# Side-chain preferences of a nanobody against a Streptomyces winged helix-turn-helix protein

An arginine projects from a helix of the target, a winged helix-turn-helix domain-containing protein from Streptomyces, offering a binder both a long stem to lie against and a charged tip for hydrogen bonds. Tyrosines, glutamates and small aliphatic residues make up much of the surrounding site.

Target sequence: MAVTEGPAREVDHGSATPVYVQIARFVIEDIESGKLPVGRRIPSESAMKGEFGVARDTARHAVDYLRTEGYVHTVPQRGTFVLDRSAAPKAE

Starting nanobody (VHH) sequence: EVQLVESGGGLVQPGRSLTLSCAASGFEVQYYHMGWYRQAPGKQRELVAAIFFSRINYADSVKGRFTISRDNAKNSIYLQMNSLRPEDTALYYCAAGVFKTSRDYWGQGTQVTVSS

Predicted complex (target, then binder):
């Protein structure tokens, strides 16, 4: 049975782009469109695992990437939440 | 298998415009920090412009004159360079990285020369 979410919400295991980056992309798009406003909880690792059919480690790496890139922060036992992104990142 | 190919460089007079292109293969530009860098003879390579999703960032020396853009359908980024000055003369490189602090892939560069 084919997944019906379409290419924009499906991971491509044949791409050189790491799967966790592809997953993080969907969250970044939702943040930037306003679907996930500042302070909103992002989908849990378990929800990501279920949605994309990936291992728990892959979903955790996606959340870690979002944290490293400054999109979210994790509050223990509460979840992971969208940070204020008012400043543009600088490439180094 | 990853490849970045720059094009569009050339010799132009001061005050003119030029558009650089970078075509990527082996990865999707929409997922990566993409950037333009330049290196003039005897100088260190410096960031010119970077793009990641909606985040765009420019070197102070080019703000207001240069514009970076991305075309996901063509898997490419561009650098529109307006009001060119002799000090913009350099070899311009396209680069890509997963994190904002690193660049994993580089093109071979395209020469821009601004001279009267």
């Amino acid at each position: 049975m084919a997944v019906t979410e379409g290419p924009a919400r499906e991971v491509d295991h044949g791409s050189a782009t790491p799967v966790y980056v592809q997953i993080a992309r969907f969250v970044i798009e939702d943040i930037e469109s306003g679907k996930l406003p500042v302070g909103r909880r992002i989908p849990s690792e378990s929800a990501m695992k279920g949605e994309f059919g990936v291992a728990r480690d892959t979903a955790r790496h996606a959340v870690d990437y979002l944290r490293t890139e400054g999109y979210v922060h994790t509050v223990p036992q509460r979840g992971t939440f969208v940070l204020d992104r008012s400043a543009a990142p600088k490439a180094e | 298998e990853v490849q970045l190919v720059e094009s569009g460089g050339g010799l132009v007079q001061p005050g003119r415009s030029l558009t650089l292109s970078c075509a990527a293969s082996g990865f999707e530009v929409q997922y990566y920090h993409m950037g333009w860098y330049r290196q003039a003879p005897g100088k260190q390579r410096e960031l010119v412009a970077a793009i990641f999703f909606s985040r765009i960032n420019y070197a102070d020396s080019v703000k207001g004159r240069f514009t970076i853009s991305r075309d996901n359908a063509k898997n490419s980024i561009y650098l529109q360079m307006n009001s060119l000055r002799p000090e913009d003369t350099a070899l311009y490189y396209c680069a890509a990285g997963v994190f904002k602090t690193s660049r994993d892939y580089w093109g071979q560069g395209t020469q821009v020369t601004v001279s009267s």

Numbering runs sequentially along each chain, without an antibody scheme, making this arginine Arg25. Of the nanobody's three binding loops, CDR1 initially meets target Thr17 and Arg25, CDR2 covers target Ile28, Glu32 and Tyr71, and CDR3 lies along target Tyr65 and Glu69. Every structure and binding effect described here is computed rather than measured. Each trial makes one substitution in the reference, the best design so far, beginning with the starting nanobody.

(1) Glu28 to Gln, in CDR1, is predicted to leave binding about the same. The glutamate hydrogen-bonds to target Ser15 and Thr17, whereas glutamine finds no lasting partner, and a backbone bond between binder Lys100 and target Glu92 also disappears. These bonds seem to contribute little here, and the reference keeps Glu28.

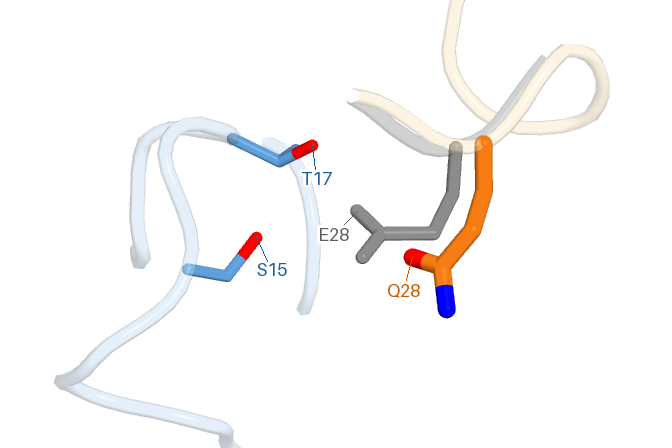
Glu28 to Gln beside target Ser15 and Thr17, with the old side chain gray, the new one orange and target residues blue. The close-ups each come from a single predicted structure, whose polar contacts are dashed; the text counts only contacts that most of the models share.

(2) Ser54 to Ala, in CDR2, is predicted to impair binding. Serine hydrogen-bonds to target Glu32 through both backbone and side chain, and the alanine variant cannot be placed reliably. Since alanine lacks only the hydroxyl, that group probably helps anchor the loop to the carboxylate. Serine stays.

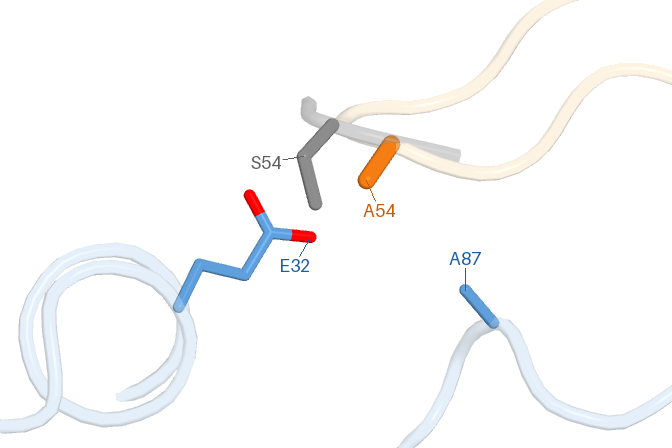
Ser54 to Ala, with target Glu32 and Ala87.

(3) Changing Phe53 to Thr, in CDR2, has little effect on predicted binding. The ring rests against target Arg25 and Ile28; threonine keeps the Ile28 contact and adds a hydrogen bond to target Glu32. Meanwhile, target Arg25 loses its hydrogen bond with binder Tyr31 but gains contact with binder Gln30. Gains and losses may cancel, and the reference is unchanged.

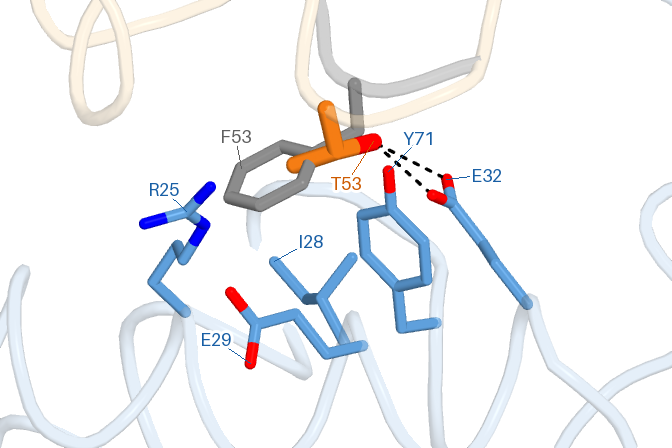
Phe53 to Thr among target Arg25, Ile28, Glu29, Glu32 and Tyr71.

(4) Phe99 to Tyr, in CDR3, is predicted to improve binding. Both rings lie against target Tyr65 and Thr68, so the contacts do not explain the difference. The added hydroxyl may suit this partly polar helix surface, although no new hydrogen bond appears. The Tyr99 variant becomes the reference.

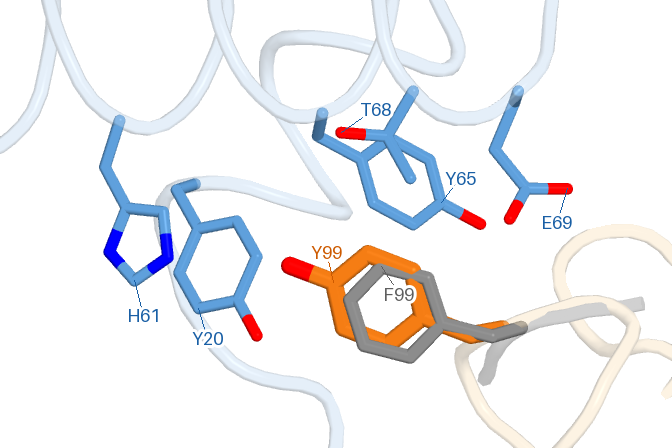
Phe99 to Tyr near target Tyr65, Thr68 and Glu69.

(5) Predicted binding improves with Lys100 to Ser, in CDR3. The backbone hydrogen bond to target Glu69 persists, and serine adds a backbone-to-backbone bond with target Glu92 that the reference lacks. Binder Tyr37, in the framework, also engages Glu92, and binder Phe52 reaches target Tyr65, while binder Arg55 no longer sits against the like-charged target Arg85. A small, neutral side chain plausibly lets the target's tail settle against the nanobody. Ser100 is carried forward.

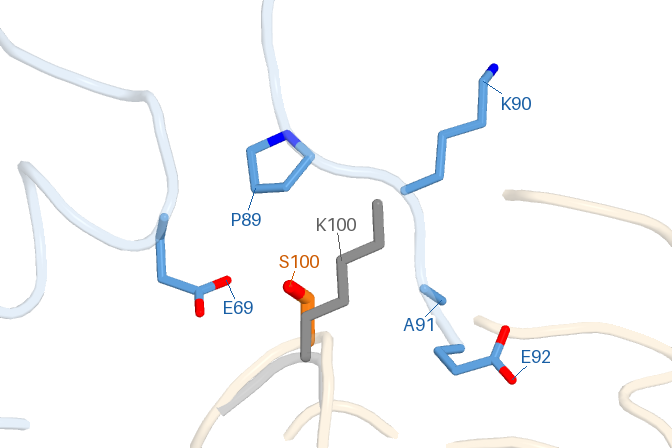
Lys100 to Ser, with target Glu69 and Pro89 through Glu92.

(6) In CDR1, Gln30 to Ser is predicted to improve binding. Glutamine only grazes target Arg25, whereas serine hydrogen-bonds to it. Binder Glu28 gains a salt bridge to the same arginine, and binder Tyr31 gains contact with target Val21 and Gln22, although binder Phe52 leaves target Tyr65. The shorter side chain may allow a closer fit around the arginine. Ser30 joins the reference.

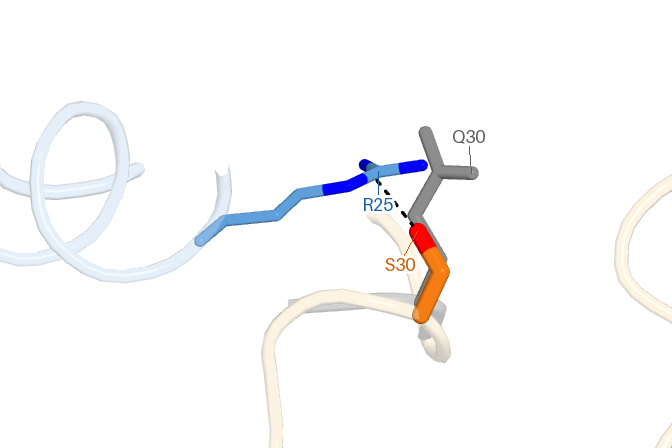
Gln30 to Ser beside target Arg25.

(7) Arg55 to Gly, in CDR2, is predicted to impair binding severely. The arginine hydrogen-bonds to the backbone of target Glu69 and lies across target Tyr71 and Ala88; with glycine, no dependable model of the complex emerges. Losing the side chain and loosening the loop could both contribute. Arg55 is retained.

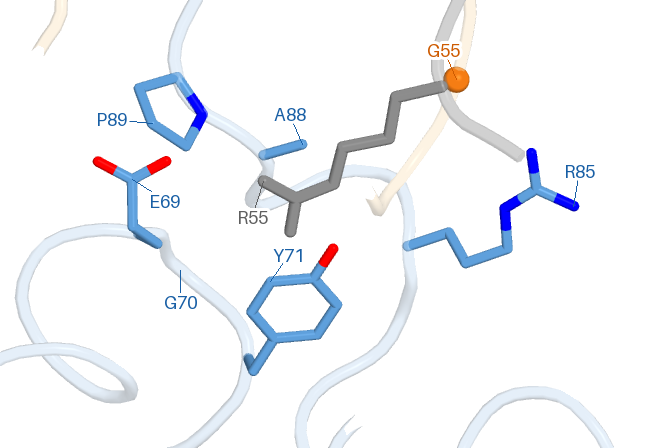
Arg55 to Gly, overlaid on the reference pose, near target Glu69, Tyr71, Arg85 and Ala88.

(8) Changing Tyr31 to Leu, in CDR1, greatly impairs predicted binding. Tyrosine spans target Thr17, Val21, Gln22 and Arg25, while the leucine variant has no well-defined placement. Leucine is hydrophobic but shorter and branched, which suggests that this patch needs the breadth of the ring or its hydroxyl. The reference stands.

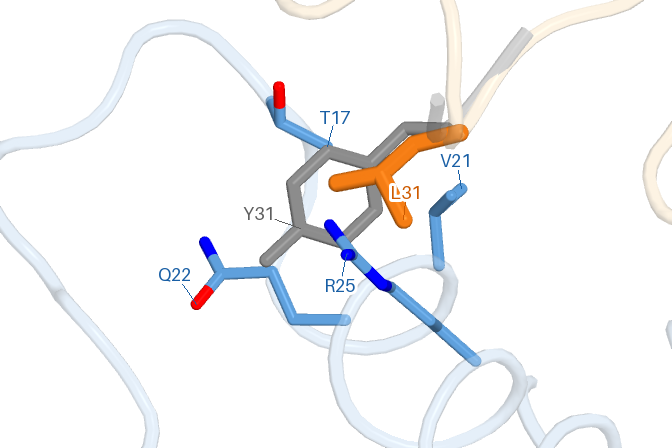
Tyr31 to Leu, overlaid on the reference pose, with target Thr17, Val21, Gln22 and Arg25.

(9) At the same position, Tyr31 to Lys is predicted to impair binding sharply. The variant's position on the target is uncertain, so no new contacts can be assigned. A flexible chain probably cannot cover the patch as the ring does, and its positive charge would lie near target Arg25. Tyrosine is kept.

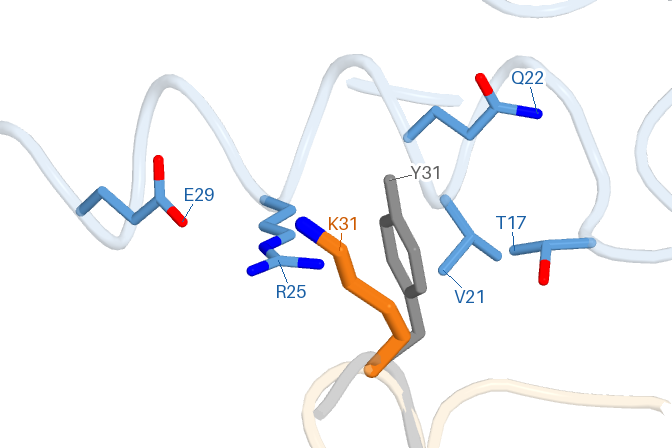
Tyr31 to Lys, superimposed on the reference pose, near target Thr17, Val21, Gln22, Arg25 and Glu29.

(10) Tyr99 to Trp, in CDR3, is expected to impair binding. Both residues meet target Tyr65, Thr68 and Glu69, and binder Phe52 even regains target Tyr65, so the contacts offer no clear cause. The larger indole may fit less well, or the hydroxyl may be missed. Tyr99 remains.

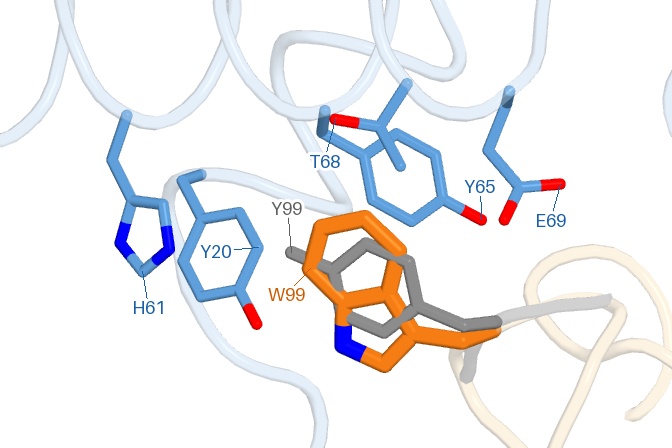
Tyr99 to Trp, with target Tyr20, His61, Tyr65, Thr68 and Glu69.

(11) No appreciable change in binding is predicted for Gly26 to Ser, in CDR1. Either residue merely brushes target Ala16, consistent with a peripheral position where a small side chain adds little. The reference keeps glycine.

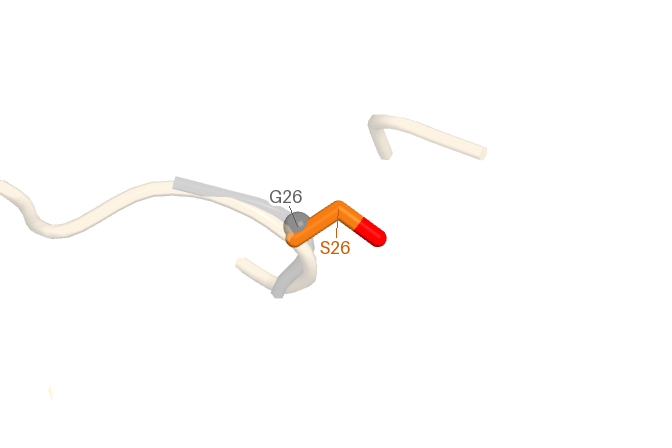
Gly26 to Ser, with no target residue close enough to be drawn.

(12) Ser30 to Asp, in CDR1, leaves predicted binding essentially unchanged. The hydrogen bond to target Arg25 becomes a salt bridge, but binder Glu28 loses its own bridge to that residue. One ion pair apparently replaces another. New contacts from binder Phe53 to target Glu29 and binder Ser100 to target Glu69 bring no evident net gain, and Ser30 stays.

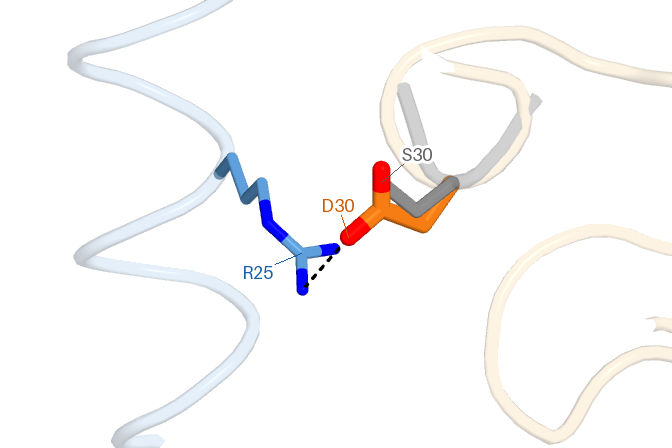
Ser30 to Asp beside target Arg25.

(13) In CDR3, Arg103 to Phe is predicted to impair binding. Arginine only skims target Ala91 and Glu92, and phenylalanine sits more firmly on Ala91. However, target Glu92 loses its hydrogen bonds with binder Tyr37 and Ser100 and its contact with binder Thr101. The local gain seems to cost a wider hold on the tail, and the substitution is set aside.

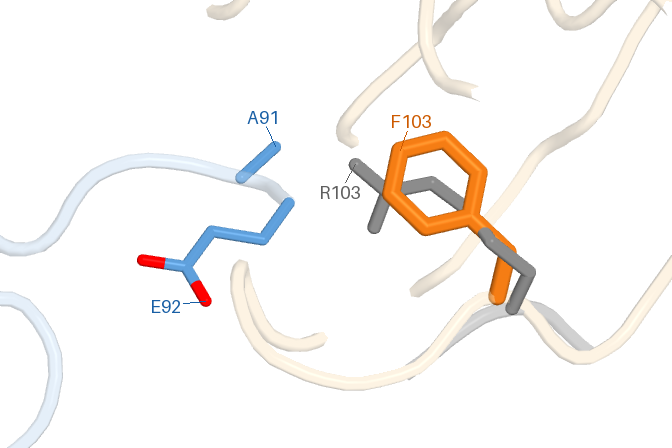
Arg103 to Phe, with target Ala91 and Glu92.

(14) Predicted binding is impaired by Tyr99 to Asn, in CDR3. Where the ring covers target Tyr65, Thr68 and Glu69, asparagine scarcely reaches Tyr65 and Glu69. Polarity without an aromatic surface appears insufficient, and the reference retains tyrosine.

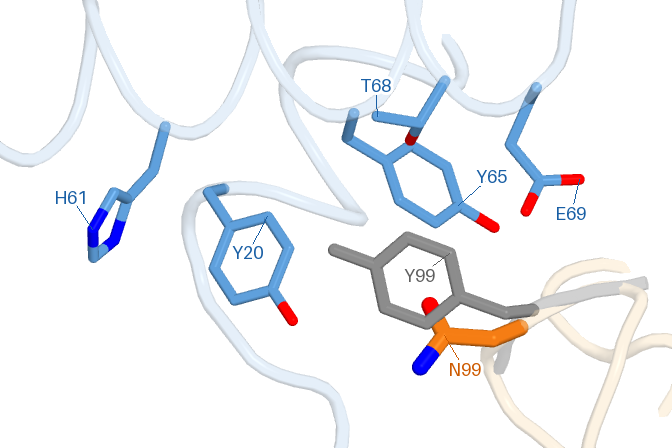
Tyr99 to Asn near target Tyr65, Thr68 and Glu69.

(15) Ser30 to Trp, in CDR1, is predicted to impair binding. Tryptophan leans on target Arg25, but both the serine's hydrogen bond and the salt bridge from binder Glu28 are lost. A new bond from binder Ser100 to target Glu69 does not compensate. Taken with glutamine and aspartate, this suggests that the position suits a short polar partner for the arginine. Serine is kept.

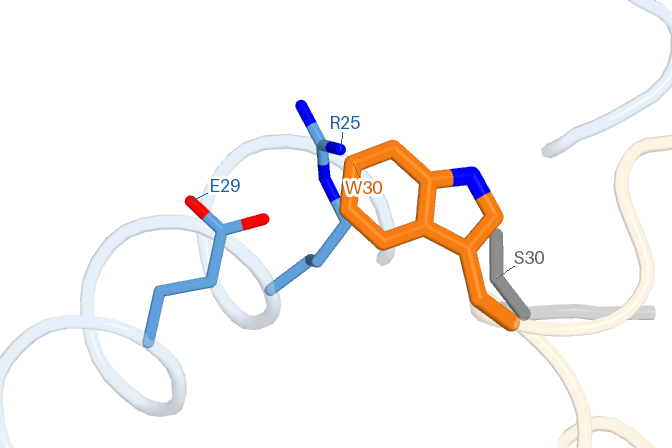
Ser30 to Trp, with target Arg25 and Glu29.

(16) Ala50 to Ile, in CDR2, is predicted to impair binding greatly. Alanine lightly touches target Ala91, whereas isoleucine holds no stable contact and the nanobody shifts on the target. Binder Tyr37 releases target Glu92, and binder Tyr31 parts from target Val21. The branched side chain probably needs more room than the original arrangement allows, and Ala50 remains.

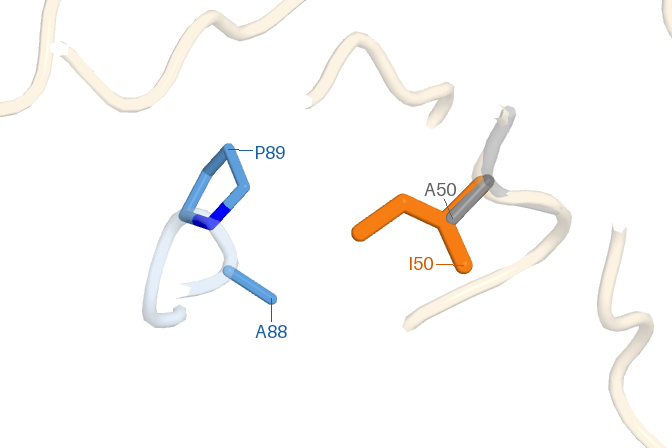
Ala50 to Ile near target Ala88 and Pro89, with the reference binder overlaid on the new pose.

(17) Changing Asn57 to Val, in CDR2, impairs computed binding. Asparagine makes marginal contact with target Ala91, and valine has no consistent partner. Binder Ser100 gains contact with target Pro89 but loses its backbone bond to target Glu92, and the bridge from binder Glu28 to target Arg25 breaks. The effect may therefore be indirect. The reference is unchanged.

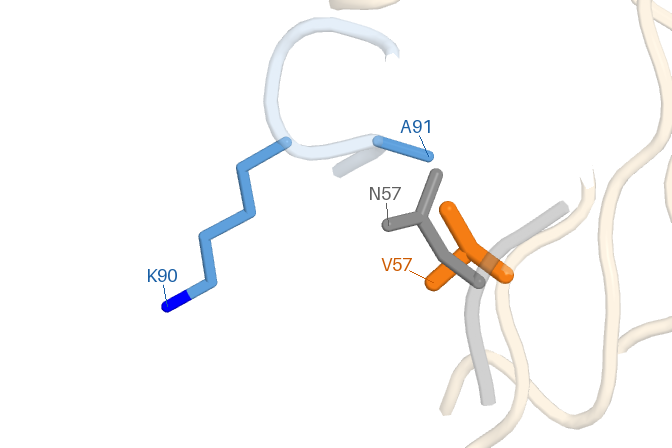
Asn57 to Val beside target Lys90 and Ala91.

(18) At the same position, Asn57 to Phe is predicted to impair binding severely. The variant cannot be positioned with confidence, which the asparagine's faint contact with target Ala91 does not explain. Together with valine, it suggests that hydrophobic side chains, particularly bulky ones, fit poorly beside the tail. Asn57 stays.

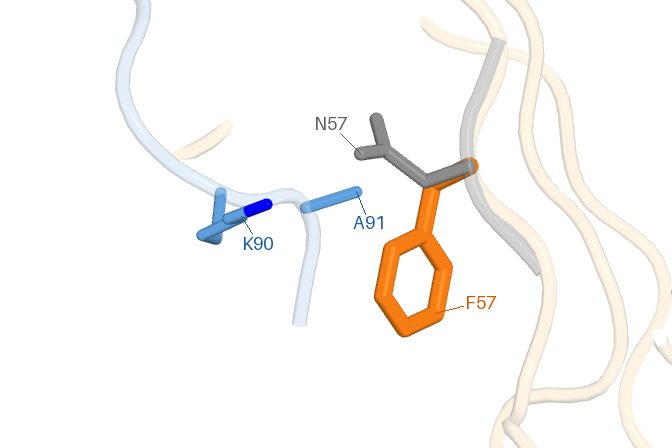
Asn57 to Phe, overlaid on the reference pose, with target Lys90 and Ala91.

(19) Tyr31 to Arg, in CDR1, strongly impairs predicted binding. No reliable arrangement replaces the ring's contacts with target Thr17, Val21, Gln22 and Arg25. Repulsion from Arg25 may contribute, but neutral leucine also fares badly, so loss of the tyrosine itself is the likelier shared cause. Tyr31 is retained.

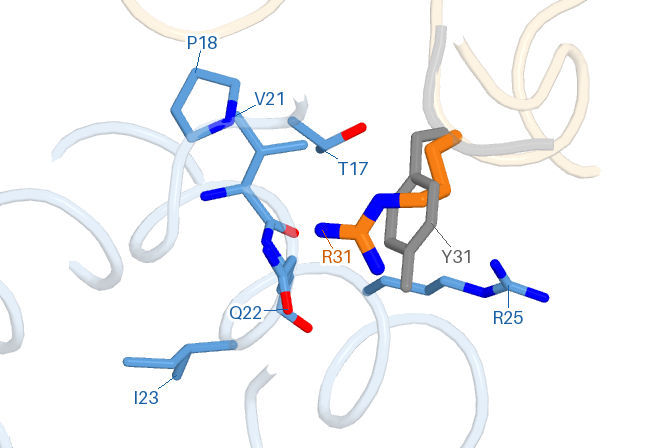
Tyr31 to Arg, superimposed on the reference pose, near target Thr17, Val21, Gln22 and Arg25.

The best design overall is that of trial 6, which combines Phe99 to Tyr, Lys100 to Ser and Gln30 to Ser. It is predicted to bind far better than the starting nanobody, and its interface is modelled with moderate confidence.

Final sequence: EVQLVESGGGLVQPGRSLTLSCAASGFEVSYYHMGWYRQAPGKQRELVAAIFFSRINYADSVKGRFTISRDNAKNSIYLQMNSLRPEDTALYYCAAGVYSTSRDYWGQGTQVTVSS

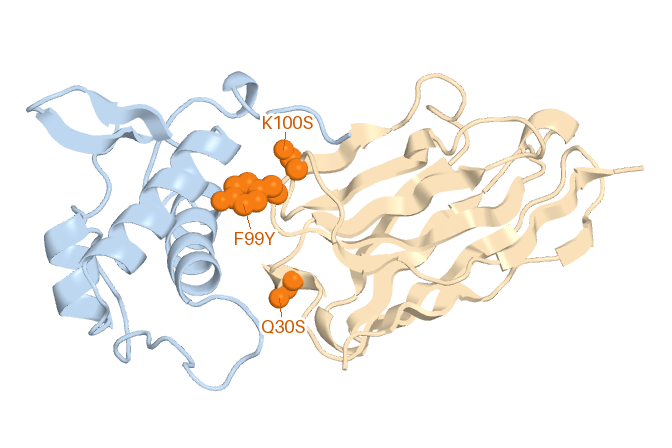
The whole final complex, with the target pale blue, the binder pale orange and side chains that differ from the start as orange spheres.

Around target Arg25, the predictions favor tyrosine at binder position 31 and a short polar residue, serine or aspartate, at 30. In CDR2, they favor Ser54 as a hydrogen-bond partner for target Glu32, and Arg55 reaching target Tyr71 and the Glu69 backbone. Against target Tyr65 and Thr68, tyrosine at binder position 99 is preferred to phenylalanine, tryptophan or asparagine. The target's tail appears best accommodated by serine at binder position 100, with binder Ala50, Asn57 and Arg103 preserved and binder Tyr37 holding target Glu92.

Binder positions 26, 28 and 53 each tolerate the one alternative tried. The predictions disfavor removing the ring at 31, the hydroxyl at 54 or the side chain at 55, and placing a bulky ring at 30. They also argue against added hydrophobic surface at 50, 57 or 103, where residues that hardly touch the target still seem to shape how its tail is held.